Scientist: This site on a NifU family protein mixes leucines with acidic and basic side chains, where a helix runs beside a strand. How does an antibody cover the greasy part while giving the charges partners?

The target is MPQKAGDNREILKTVLKGIEKFNDLRAPEARAQLVEFREGKILVRFSGQMCFSCGVFDYFEDLLYEIRDLGIKVEIKDFRRESEDCYLVLYKI

The starting Fv is VH: EVQLVESGGGLVQPGGSLRLSCAASGYTISNSDIHWVRQAPGKGLEWVGMIDAGNGETRFNPNFKDRFTISADTSKNTAYLQMNSLRAEDTAVYYCATSKSTSEYLDYWGQGTLVTVSS VL: DIQMTQSPSSLSASVGDRVTITCKSSQSNGLYFENVNLIAWYQQKPGKAPKLLIYWGDELESGVPSRFSGSGSGTDFTLTISSLQPEDFATYYCQQANYLSFTFGQGTKVEIK

This is the structural model for those sequences.
């Protein structure tokens, strides 16, 4: 059965809490922002000095584990550089 | 302690321009969104727009995008609202506000600065 | 373009009353957040900036008394004050956001009876 509105709200709130924790831990070097959440897809925009580093994927994984620690099983599906200082990362439930 | 202080309000004639400032202290704006919200006398809150101060990207309420621009100077920890072609209906208290980190709500607000557009 | 409509526009109540304020969005946030509307509630007193009370529909902001609660789903949302206190006489606004935009309701003024 696809999600009900109440179930989607709890999942969305959990994802947002994971993002808040990531941002608290990684400020000022990194920032994540939720762009889109639907059909089990979670699109996140990453920005900051992290985007100029060699280890950008570690930041994507840091958010992955924050969300998993909150009880949602997600995987990194894809990512791409949107600009010099911005990545878009697709997580999937 | 996070504080936002608006300044630059005052009396201006129709057709005129005015730049408002939002000075932040207690945190660095480069990792946050700064929002502008206005309130006409006796009326409700109206979102004007925002800037991601770290990368300079802006988003606007469509009613304002042709006449207003938002900018930030991270070296001064300050955001700006540039208002052009002002009209009487732009008379309002203008607030700046910021969101925690996810941009879905505004948890810190300045005190507001009054802009009066009148002949 | 999502519009937020509050009701009532004003109400009169006594200290100790249970007060409910409703907020209806014109559409769900389906393009961005799987039909979930992320509602925040603010309190504003005359001459002051708004103050956040509730975020994400039902989460209480730090320092806000537990007599405030948020509920609702879909497009219909409610702010409840379980026992009105003298300091609660104010105007209340709902607000919805997605990644691109913010929209406020027109406000509900709560006055002393």
């Amino acid at each position: 059965m696809p999600q009900k509105a109440g179930d989607n709200r709890e999942i969305l709130k959990t994802v947002l809490k994971g993002i808040e924790k990531f941002n608290d831990l990684r400020a000022p070097e990194a920032r994540a922002q939720l762009v889109e959440f639907r059909e089990g897809k979670i699109l996140v925009r990453f920005s900051g000095q992290m985007c100029f580093s060699c280890g950008v994927f570690d930041y994507f994984e840091d958010l992955l584990y924050e969300i998993r620690d909150l009880g949602i099983k997600v995987e990194i599906k894809d990512f791409r550089r949107e600009s010099e200082d911005c990545y878009l990362v697709l997580y999937k439930i | 302690e996070v504080q936002l202080v608006e300044s630059g309000g005052g009396l201006v004639q129709p057709g005129g321009s005015l730049r408002l400032s939002c000075a932040a202290s207690g945190y660095t704006i480069s990792n946050s969104d700064i929002h502008w919200v206005r309130q006409a006398p006796g009326k409700g809150l109206e979102w004007v727009g925002m800037i991601d101060a770290g990368n300079g990207e802006t988003r606007f309420n469509p009613n304002f995008k042709d006449r207003f621009t938002i900018s930030a100077d991270t070296s001064k920890n300050t955001a700006y609202l540039q208002m052009n072609s002002l009209r009487a209906e732009d008379t309002a208290v203008y607030y700046c506000a910021t969101s925690k980190s996810t941009s879905e709500y505004l948890d810190y607000w300045g005190q507001g600065t009054l802009v009066t557009v009148s002949s | 373009d999502i519009q937020m409509t509050q009701s009532p526009s004003s109400l009169s109540a006594s200290v100790g009353d249970r007060v409910t304020i409703t907020c209806k969005s014109s559409q769900s946030n389906g393009l961005y957040f799987e039909n979930v509307n992320l509602i925040a509630w603010y309190q504003q007193k005359p001459g002051k900036a708004p103050k956040l009370l509730i975020y994400w529909g039902d989460e209480l902001e730090s320092g806000v008394p537990s007599r405030f609660s948020g509920s609702g789903s879909g497009t219909d949302f409610t702010l409840t004050i379980s026992s009105l206190q003298p300091e609660d006489f104010a105007t209340y606004y709902c607000q919805q956001a997605n990644y691109l935009s913010f929209t406020f309701g027109q406000g509900t003024k709560v006055e002393i009876k």

Colleague: The structures and outcomes alike are computed predictions, with no assay behind them. Numbering is sequential along each chain, rather than by an antibody scheme. Binder residues carry VH or VL, and the rest are the target's. Only a higher-ranking design replaces the parent sequence.

Scientist: What does VL Y32G do? VL Tyr32 shares a backbone hydrogen bond with Phe37.

Colleague: The design ranks lower. Glycine only grazes the strand, and VL Leu38 loses Leu12. Although the lost bond needs no side chain, glycine's flexibility may loosen the loop that presents it.

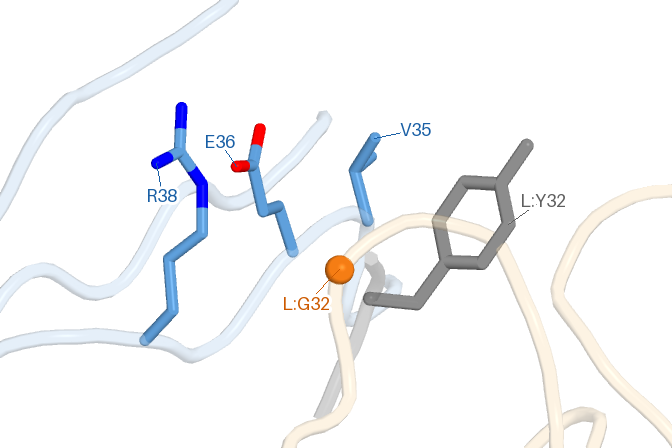
VL Y32G near Val35, Glu36 and Arg38, with the old residue gray, the new one orange and target residues blue. Only one of the repeated predictions is pictured each time, with dashes for its possible hydrogen bonds; the text counts only contacts that most of the models share.

Scientist: How about VH T102S with VL L31P and F33Y? VH Thr102 rests against Leu16, Ile19 and Glu20, VL Leu31 skims Glu36 and Arg38, and VL Phe33 contacts Leu12, Leu34 and Glu36.

Colleague: Computed binding goes up, and this becomes the parent sequence. The serine and tyrosine touch the target only lightly, and the proline has no lasting contact, so contacts don't explain the gain. Proline may stiffen the loop, but no substitution is isolated.

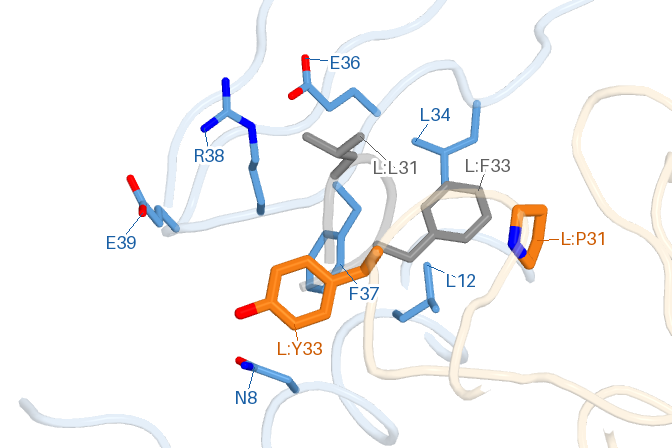
VL F33Y and L31P, with Leu12, Leu34, Glu36 and Phe37.

Scientist: And VH N31S with VL N35G? VH Asn31 lies against Pro28, hydrogen-bonds to its backbone and uses its own backbone to bond with Arg31. VL Asn35 has no stable contact.

Colleague: The pair is predicted to be advantageous, and both carry forward. VH Ser31 keeps the Pro28 packing and Arg31 bond, while VL Gly35 stays clear. VH Ser102 gains a hydrogen bond to Glu20, so perhaps smaller residues let the loops settle better.

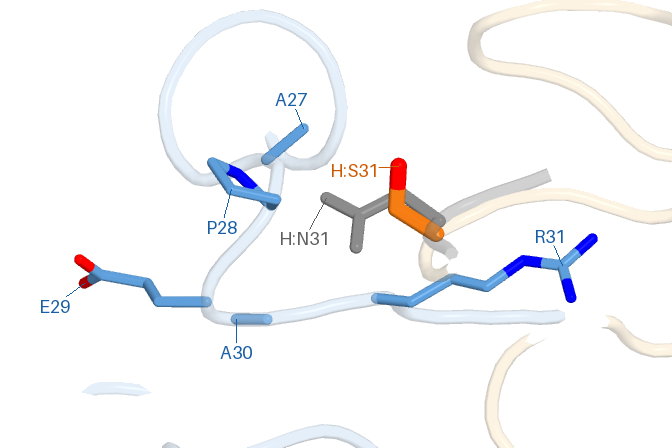
VH N31S beside Pro28 and Arg31.

Scientist: Take VH S101G with VL Y33L and L38V. In this parent sequence, VH Ser101 contacts Glu20 and hydrogen-bonds to Asn23 and Asp24. VL Tyr33 covers Leu12 and Leu34, and VL Leu38 covers Leu12 and Leu16.

Colleague: Computed binding goes down sharply. VL Leu33 engages Phe37, but the glycine and valine hardly reach the helix. Losing polar and hydrophobic contacts together is the likely cost.

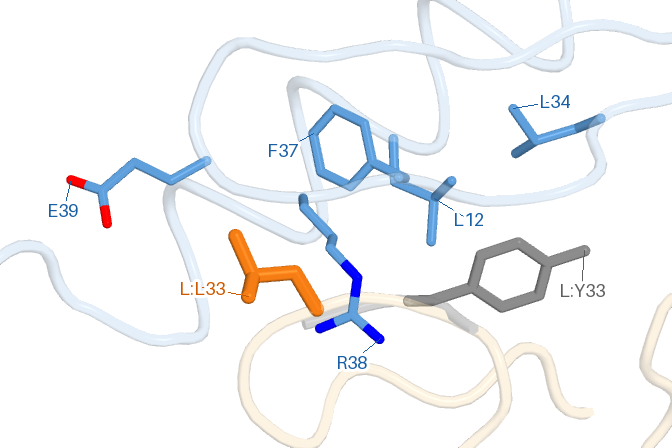
VL Y33L with Leu12, Leu34 and Phe37.

Scientist: What of VH D33E with VL E34D? VH Asp33 forms a salt bridge with Arg31. VL Glu34 lies along Phe37 and Arg38, bonding to the backbones of Phe37 and Glu39.

Colleague: Together they are predicted to be deleterious. VL Asp34 keeps most of those contacts and bonds to Asn8, but VH Glu33 loses the salt bridge. Length probably matters there as well as charge.

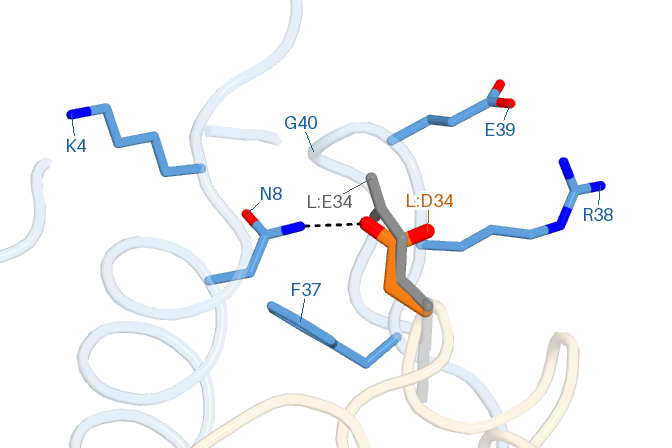
VL E34D among Asn8, Phe37, Arg38 and Glu39.

Scientist: Consider VH Y105R with VL W56D. VH Tyr105 hydrogen-bonds to Glu20, and VL Trp56 lies across Lys13, Leu16 and Lys17.

Colleague: That design ranks far lower. Its placement on the target is too uncertain to read new contacts. Aspartate presumably cannot replace a broad ring against leucine and the lysines' carbon chains, even though both new charges look complementary.

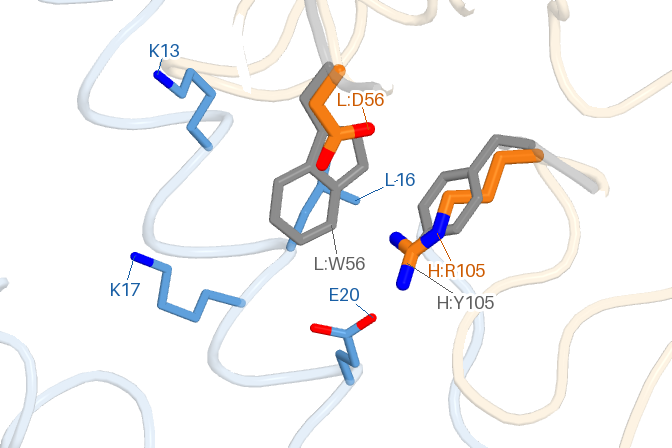
VL W56D and VH Y105R, overlaid on the parent's pose, with Lys13, Leu16, Lys17 and Glu20.

Scientist: What happens with VL Y99D? VL Tyr99, in the third light-chain loop, touches Val35 and hydrogen-bonds to Arg45.

Colleague: It is predicted to be beneficial and joins the parent sequence. The aspartate has no steady partner, but VL Tyr32 now covers Leu12, Leu16 and Leu34, while VL Tyr33 leaves the leucines. The gain seems indirect, arising from this repacking of the first light-chain loop.

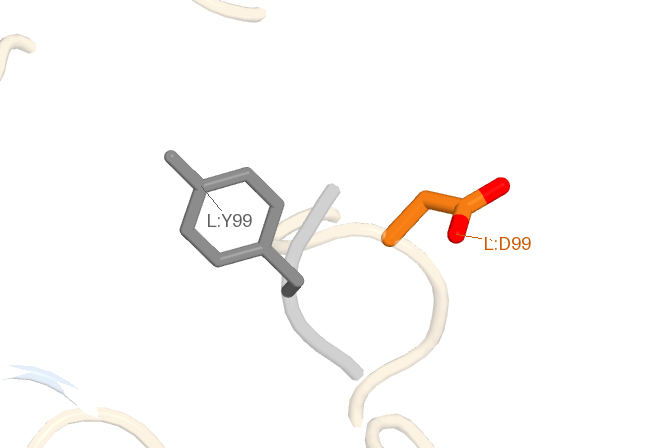
VL Y99D, with the old binder overlaid on the new pose and no target residue near enough to draw.

Scientist: And VH Y105I with VL G57P? VH Tyr105 still bonds to Glu20, and VL Gly57 grazes Arg9.

Colleague: The prediction is that they are very damaging. Neither new residue holds a contact, the binder shifts, and VH Ser101 and VH Ser102 lose their bonds to the helix. Isoleucine's lack of a hydroxyl or proline's backbone constraint could be responsible.

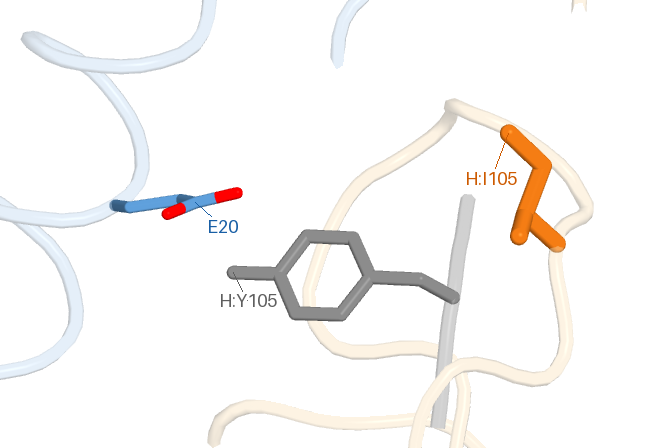
VH Y105I with Glu20.

Scientist: How do VL Y33L and D58G fare? VL Tyr33 now bonds to Asn8 and rests on it, Phe37 and Arg38. VL Asp58 forms salt bridges with Arg9 and Lys13, though it sits near Glu10.

Colleague: They rank much lower. The leucine reaches Leu12, Leu34 and Glu36, but both salt bridges vanish and the pose moves. The new hydrophobic contact apparently cannot repay the lost polar ones.

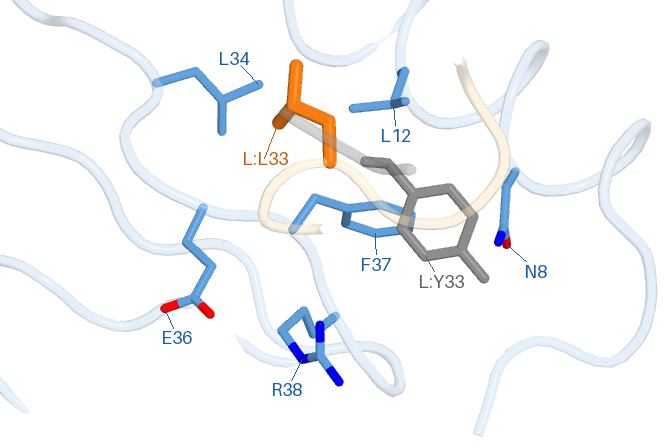
VL Y33L among Asn8, Leu12, Leu34 and Phe37.

Scientist: What about VH S32M with VL G57I? VH Ser32 only brushes Arg31, as VL Gly57 does Arg9.

Colleague: Computed binding goes down. Methionine adds no contact, and although isoleucine leans on Arg9, VL Trp56 loses its backbone bond to that arginine. Given the proline result too, glycine may best suit this loop, but neither substitution comes alone.

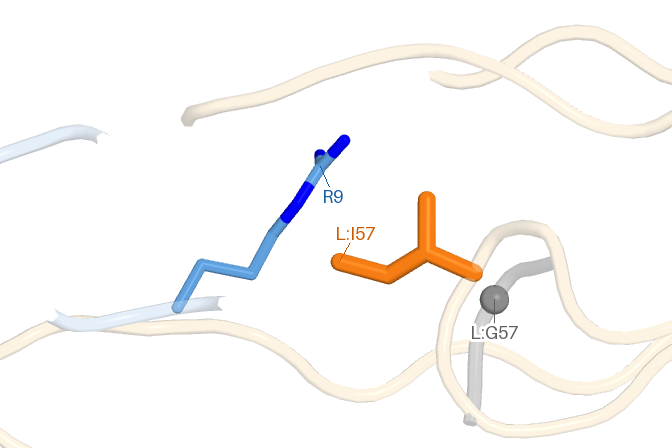
VL G57I beside Arg9.

Scientist: Suppose VH S103R accompanies VL D58T. VH Ser103 skims Arg31 and Gln33, and VL Asp58 pairs with Arg9 and Lys13.

Colleague: This ranks below the parent sequence. The new arginine contacts Gln33 but sits near Arg31 and Arg45, threonine forms no salt bridges, and the binder shifts. Added repulsion and lost attraction plausibly both contribute.

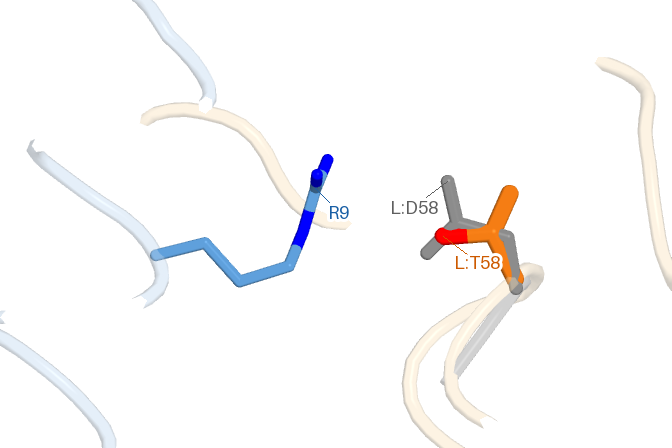
VL D58T with Arg9, the old binder overlaid on the new pose.

Scientist: What comes of VH S30Y and K100F? VH Ser30 scarcely meets Pro28, and VH Lys100 scarcely meets Asp24.

Colleague: They are predicted to be strongly deleterious. Tyrosine covers Ala27 and Pro28, but phenylalanine only grazes Glu20. The pose changes and VH Ser101 loses its Asn23 bond, suggesting that the added bulk displaces the heavy-chain loops.

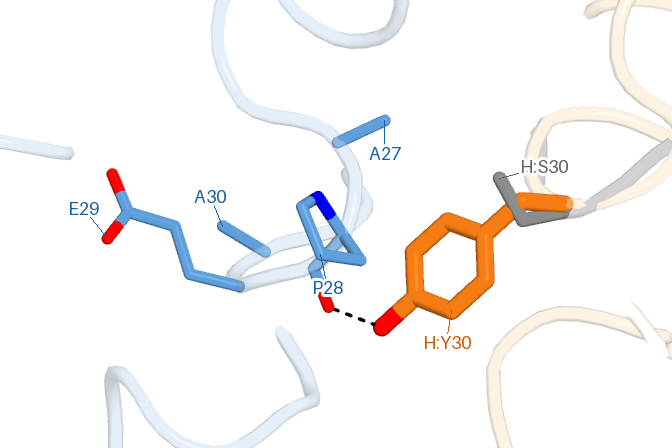
VH S30Y near Ala27 and Pro28, the old binder overlaid on the new pose.

Scientist: And VH S102T with VL Y33L? VH Ser102 bonds to Glu20, and VL Tyr33 holds Asn8, Phe37 and Arg38.

Colleague: Computed binding drops a long way. In a shifted pose, threonine lies against Gln33 and Leu34, and leucine contacts the strand without reaching Asn8. Each design with VL Leu33 so far ranks far lower, suggesting a preference for tyrosine, though other substitutions always accompany it.

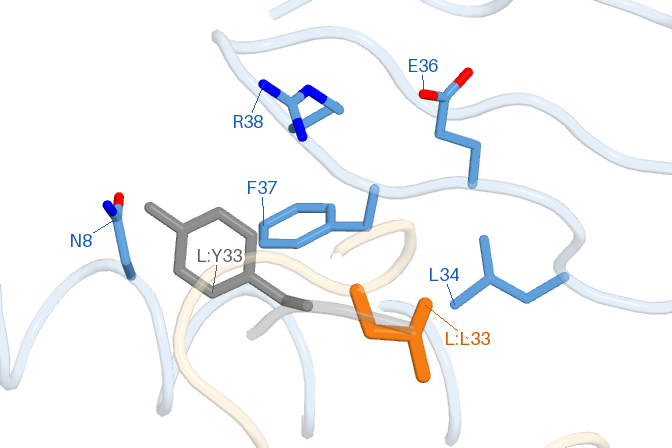
VL Y33L with Asn8, Leu34, Glu36 and Phe37.

Scientist: What does VH S103M do alone? VH Ser103 has only glancing contact with Arg31 and Gln33.

Colleague: It is predicted to be severely damaging. Methionine finds no stable partner, the binder moves, and the neighbouring serines lose their bonds to Glu20, Asn23 and Asp24. As with arginine, a long side chain here probably disturbs the seating of the third heavy-chain loop.

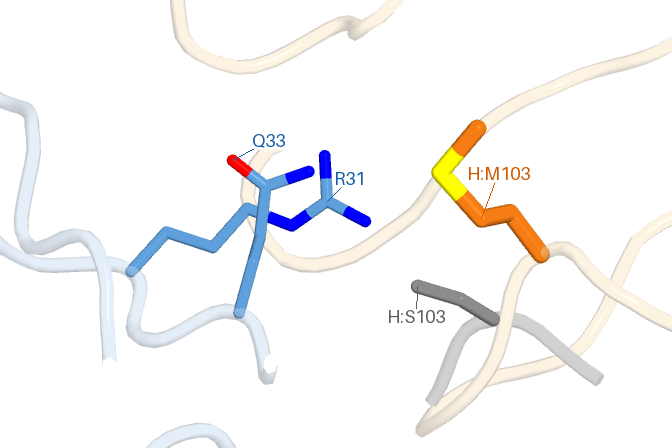
VH S103M with Arg31 and Gln33.

Scientist: How about VH S31N with VL A97S? VH Ser31 bonds to Arg31 through its backbone, and VL Ala97 has no consistent contact.

Colleague: The design ranks lower. Asparagine adds bonds to the backbones of Pro28 and Ala30, while VL Ser97 stays off the target. Those contacts don't explain the decline, though it agrees with the earlier gain involving VH Ser31.

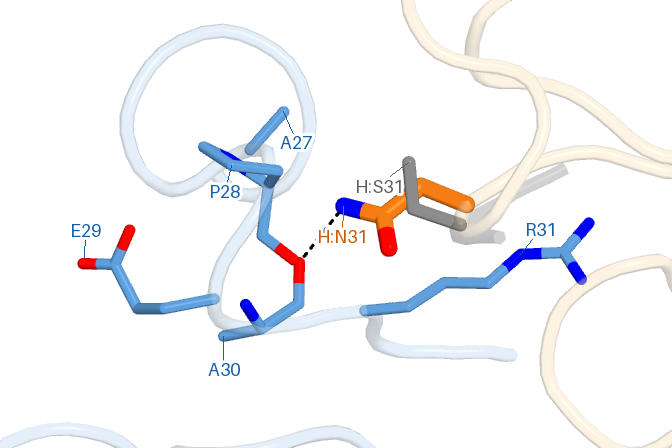
VH S31N beside Pro28, Ala30 and Arg31.

Scientist: And VH S31F with VL L38I? VH Ser31 has that Arg31 bond, and VL Leu38 rests on Leu12.

Colleague: Computed binding goes down steeply. Both contacts survive and phenylalanine adds Pro28, but VL Tyr32 loses Leu12 and Leu16. Either substitution might be disturbing the packing over the leucines.

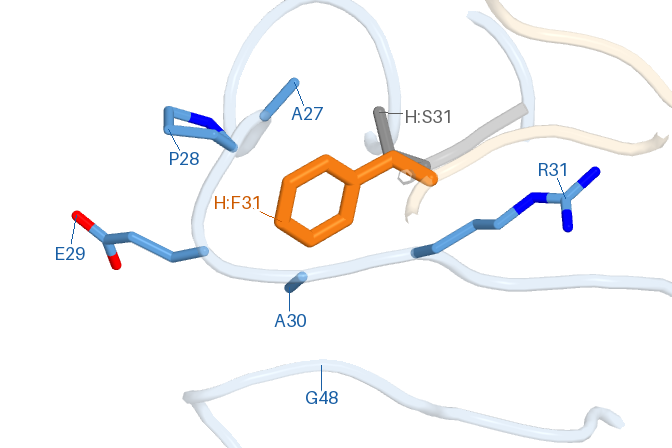
VH S31F near Ala27, Pro28 and Arg31.

Scientist: What about VH E104M, where the glutamate lies against Leu16?

Colleague: By itself it ranks far lower. Methionine makes no lasting contact, VH Ser101 loses Asp24, and VL Tyr32 leaves Leu12 and Leu16. Glutamate may help position the loops, so a hydrophobic neighbour doesn't necessarily call for a hydrophobic replacement.

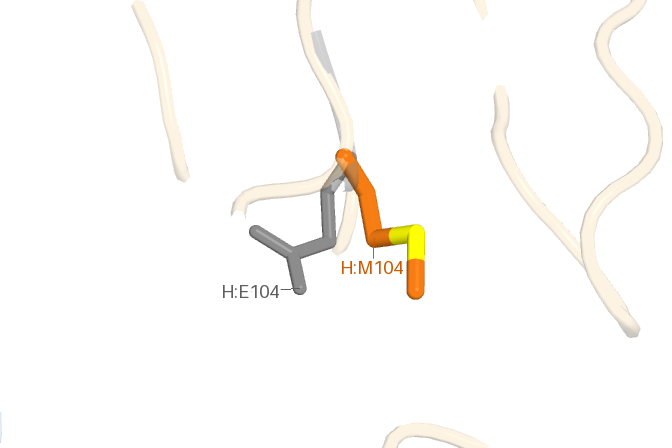
VH E104M, with the old binder overlaid on the new pose and no target residue within drawing range.

Scientist: Take VH S32G with Y105F. VH Ser32 brushes Arg31, and VH Tyr105 hydrogen-bonds to Glu20.

Colleague: The pair is predicted to be highly deleterious. Glycine still brushes Arg31, but phenylalanine cannot hydrogen-bond to Glu20, and VH Ser102 loses its bond there too. All three replacements of VH Tyr105 point to a role for its hydroxyl, although none is isolated.

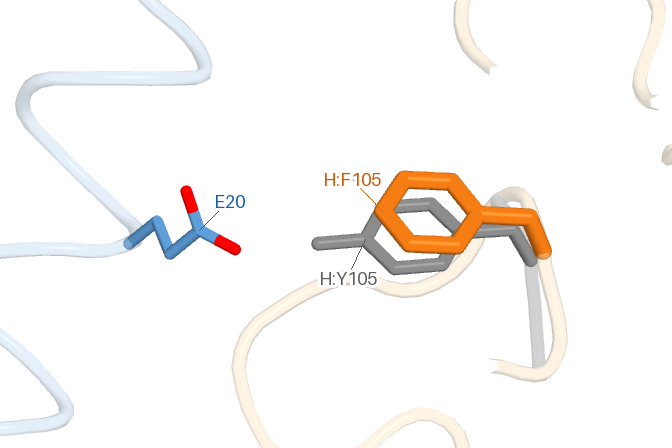
VH Y105F beside Glu20.

Scientist: Which design is best overall?

Colleague: The one carrying VH N31S and T102S with VL L31P, F33Y, N35G and Y99D. It ranks far higher than the start, and its interface is predicted with confidence.

Its sequence is VH: EVQLVESGGGLVQPGGSLRLSCAASGYTISSSDIHWVRQAPGKGLEWVGMIDAGNGETRFNPNFKDRFTISADTSKNTAYLQMNSLRAEDTAVYYCATSKSSSEYLDYWGQGTLVTVSS VL: DIQMTQSPSSLSASVGDRVTITCKSSQSNGPYYEGVNLIAWYQQKPGKAPKLLIYWGDELESGVPSRFSGSGSGTDFTLTISSLQPEDFATYYCQQANDLSFTFGQGTKVEIK

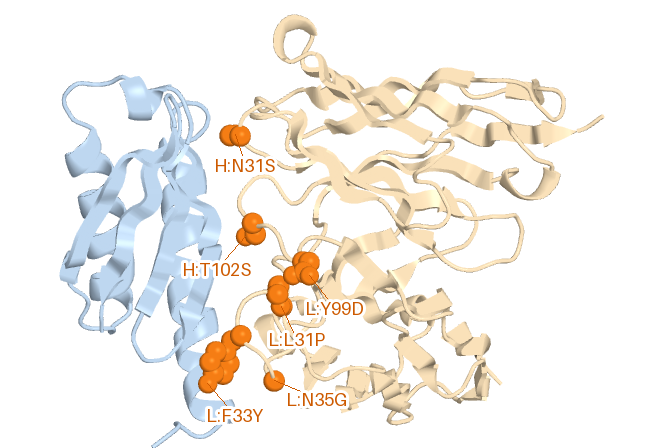
The final complex, with the target pale blue, the binder pale orange and side chains that differ from the start as orange spheres.

Scientist: So what does this target want from a binder?

Colleague: The predictions favor aromatic and aliphatic cover for the leucines: VL Tyr32 over Leu12, Leu16 and Leu34, VL Leu38 on Leu12, and VL Trp56 across Leu16 and the neighbouring lysines. Nearby, VL Tyr33 spans Asn8, Phe37 and Arg38, and VH Glu104 rests on Leu16.

They also favor acids facing the basic residues, with VH Asp33 and VH Asp52 at Arg31, VL Asp58 at Arg9 and Lys13, and VL Glu59 at Lys13. The acidic Glu20 and Asp24 take hydrogen bonds from the hydroxyl-bearing VH Ser101, VH Ser102 and VH Tyr105.

Single substitutions give the clearest support, for VL Tyr32, VL Asp99, VH Ser103 and VH Glu104. The rest is inferred from combined substitutions or modelled contacts. On that evidence, the predictions disfavor stripping away those rings, hydroxyls and salt bridges, or enlarging VH Ser31, VH Ser103 or VL Gly57, even when the larger residue gains a contact of its own.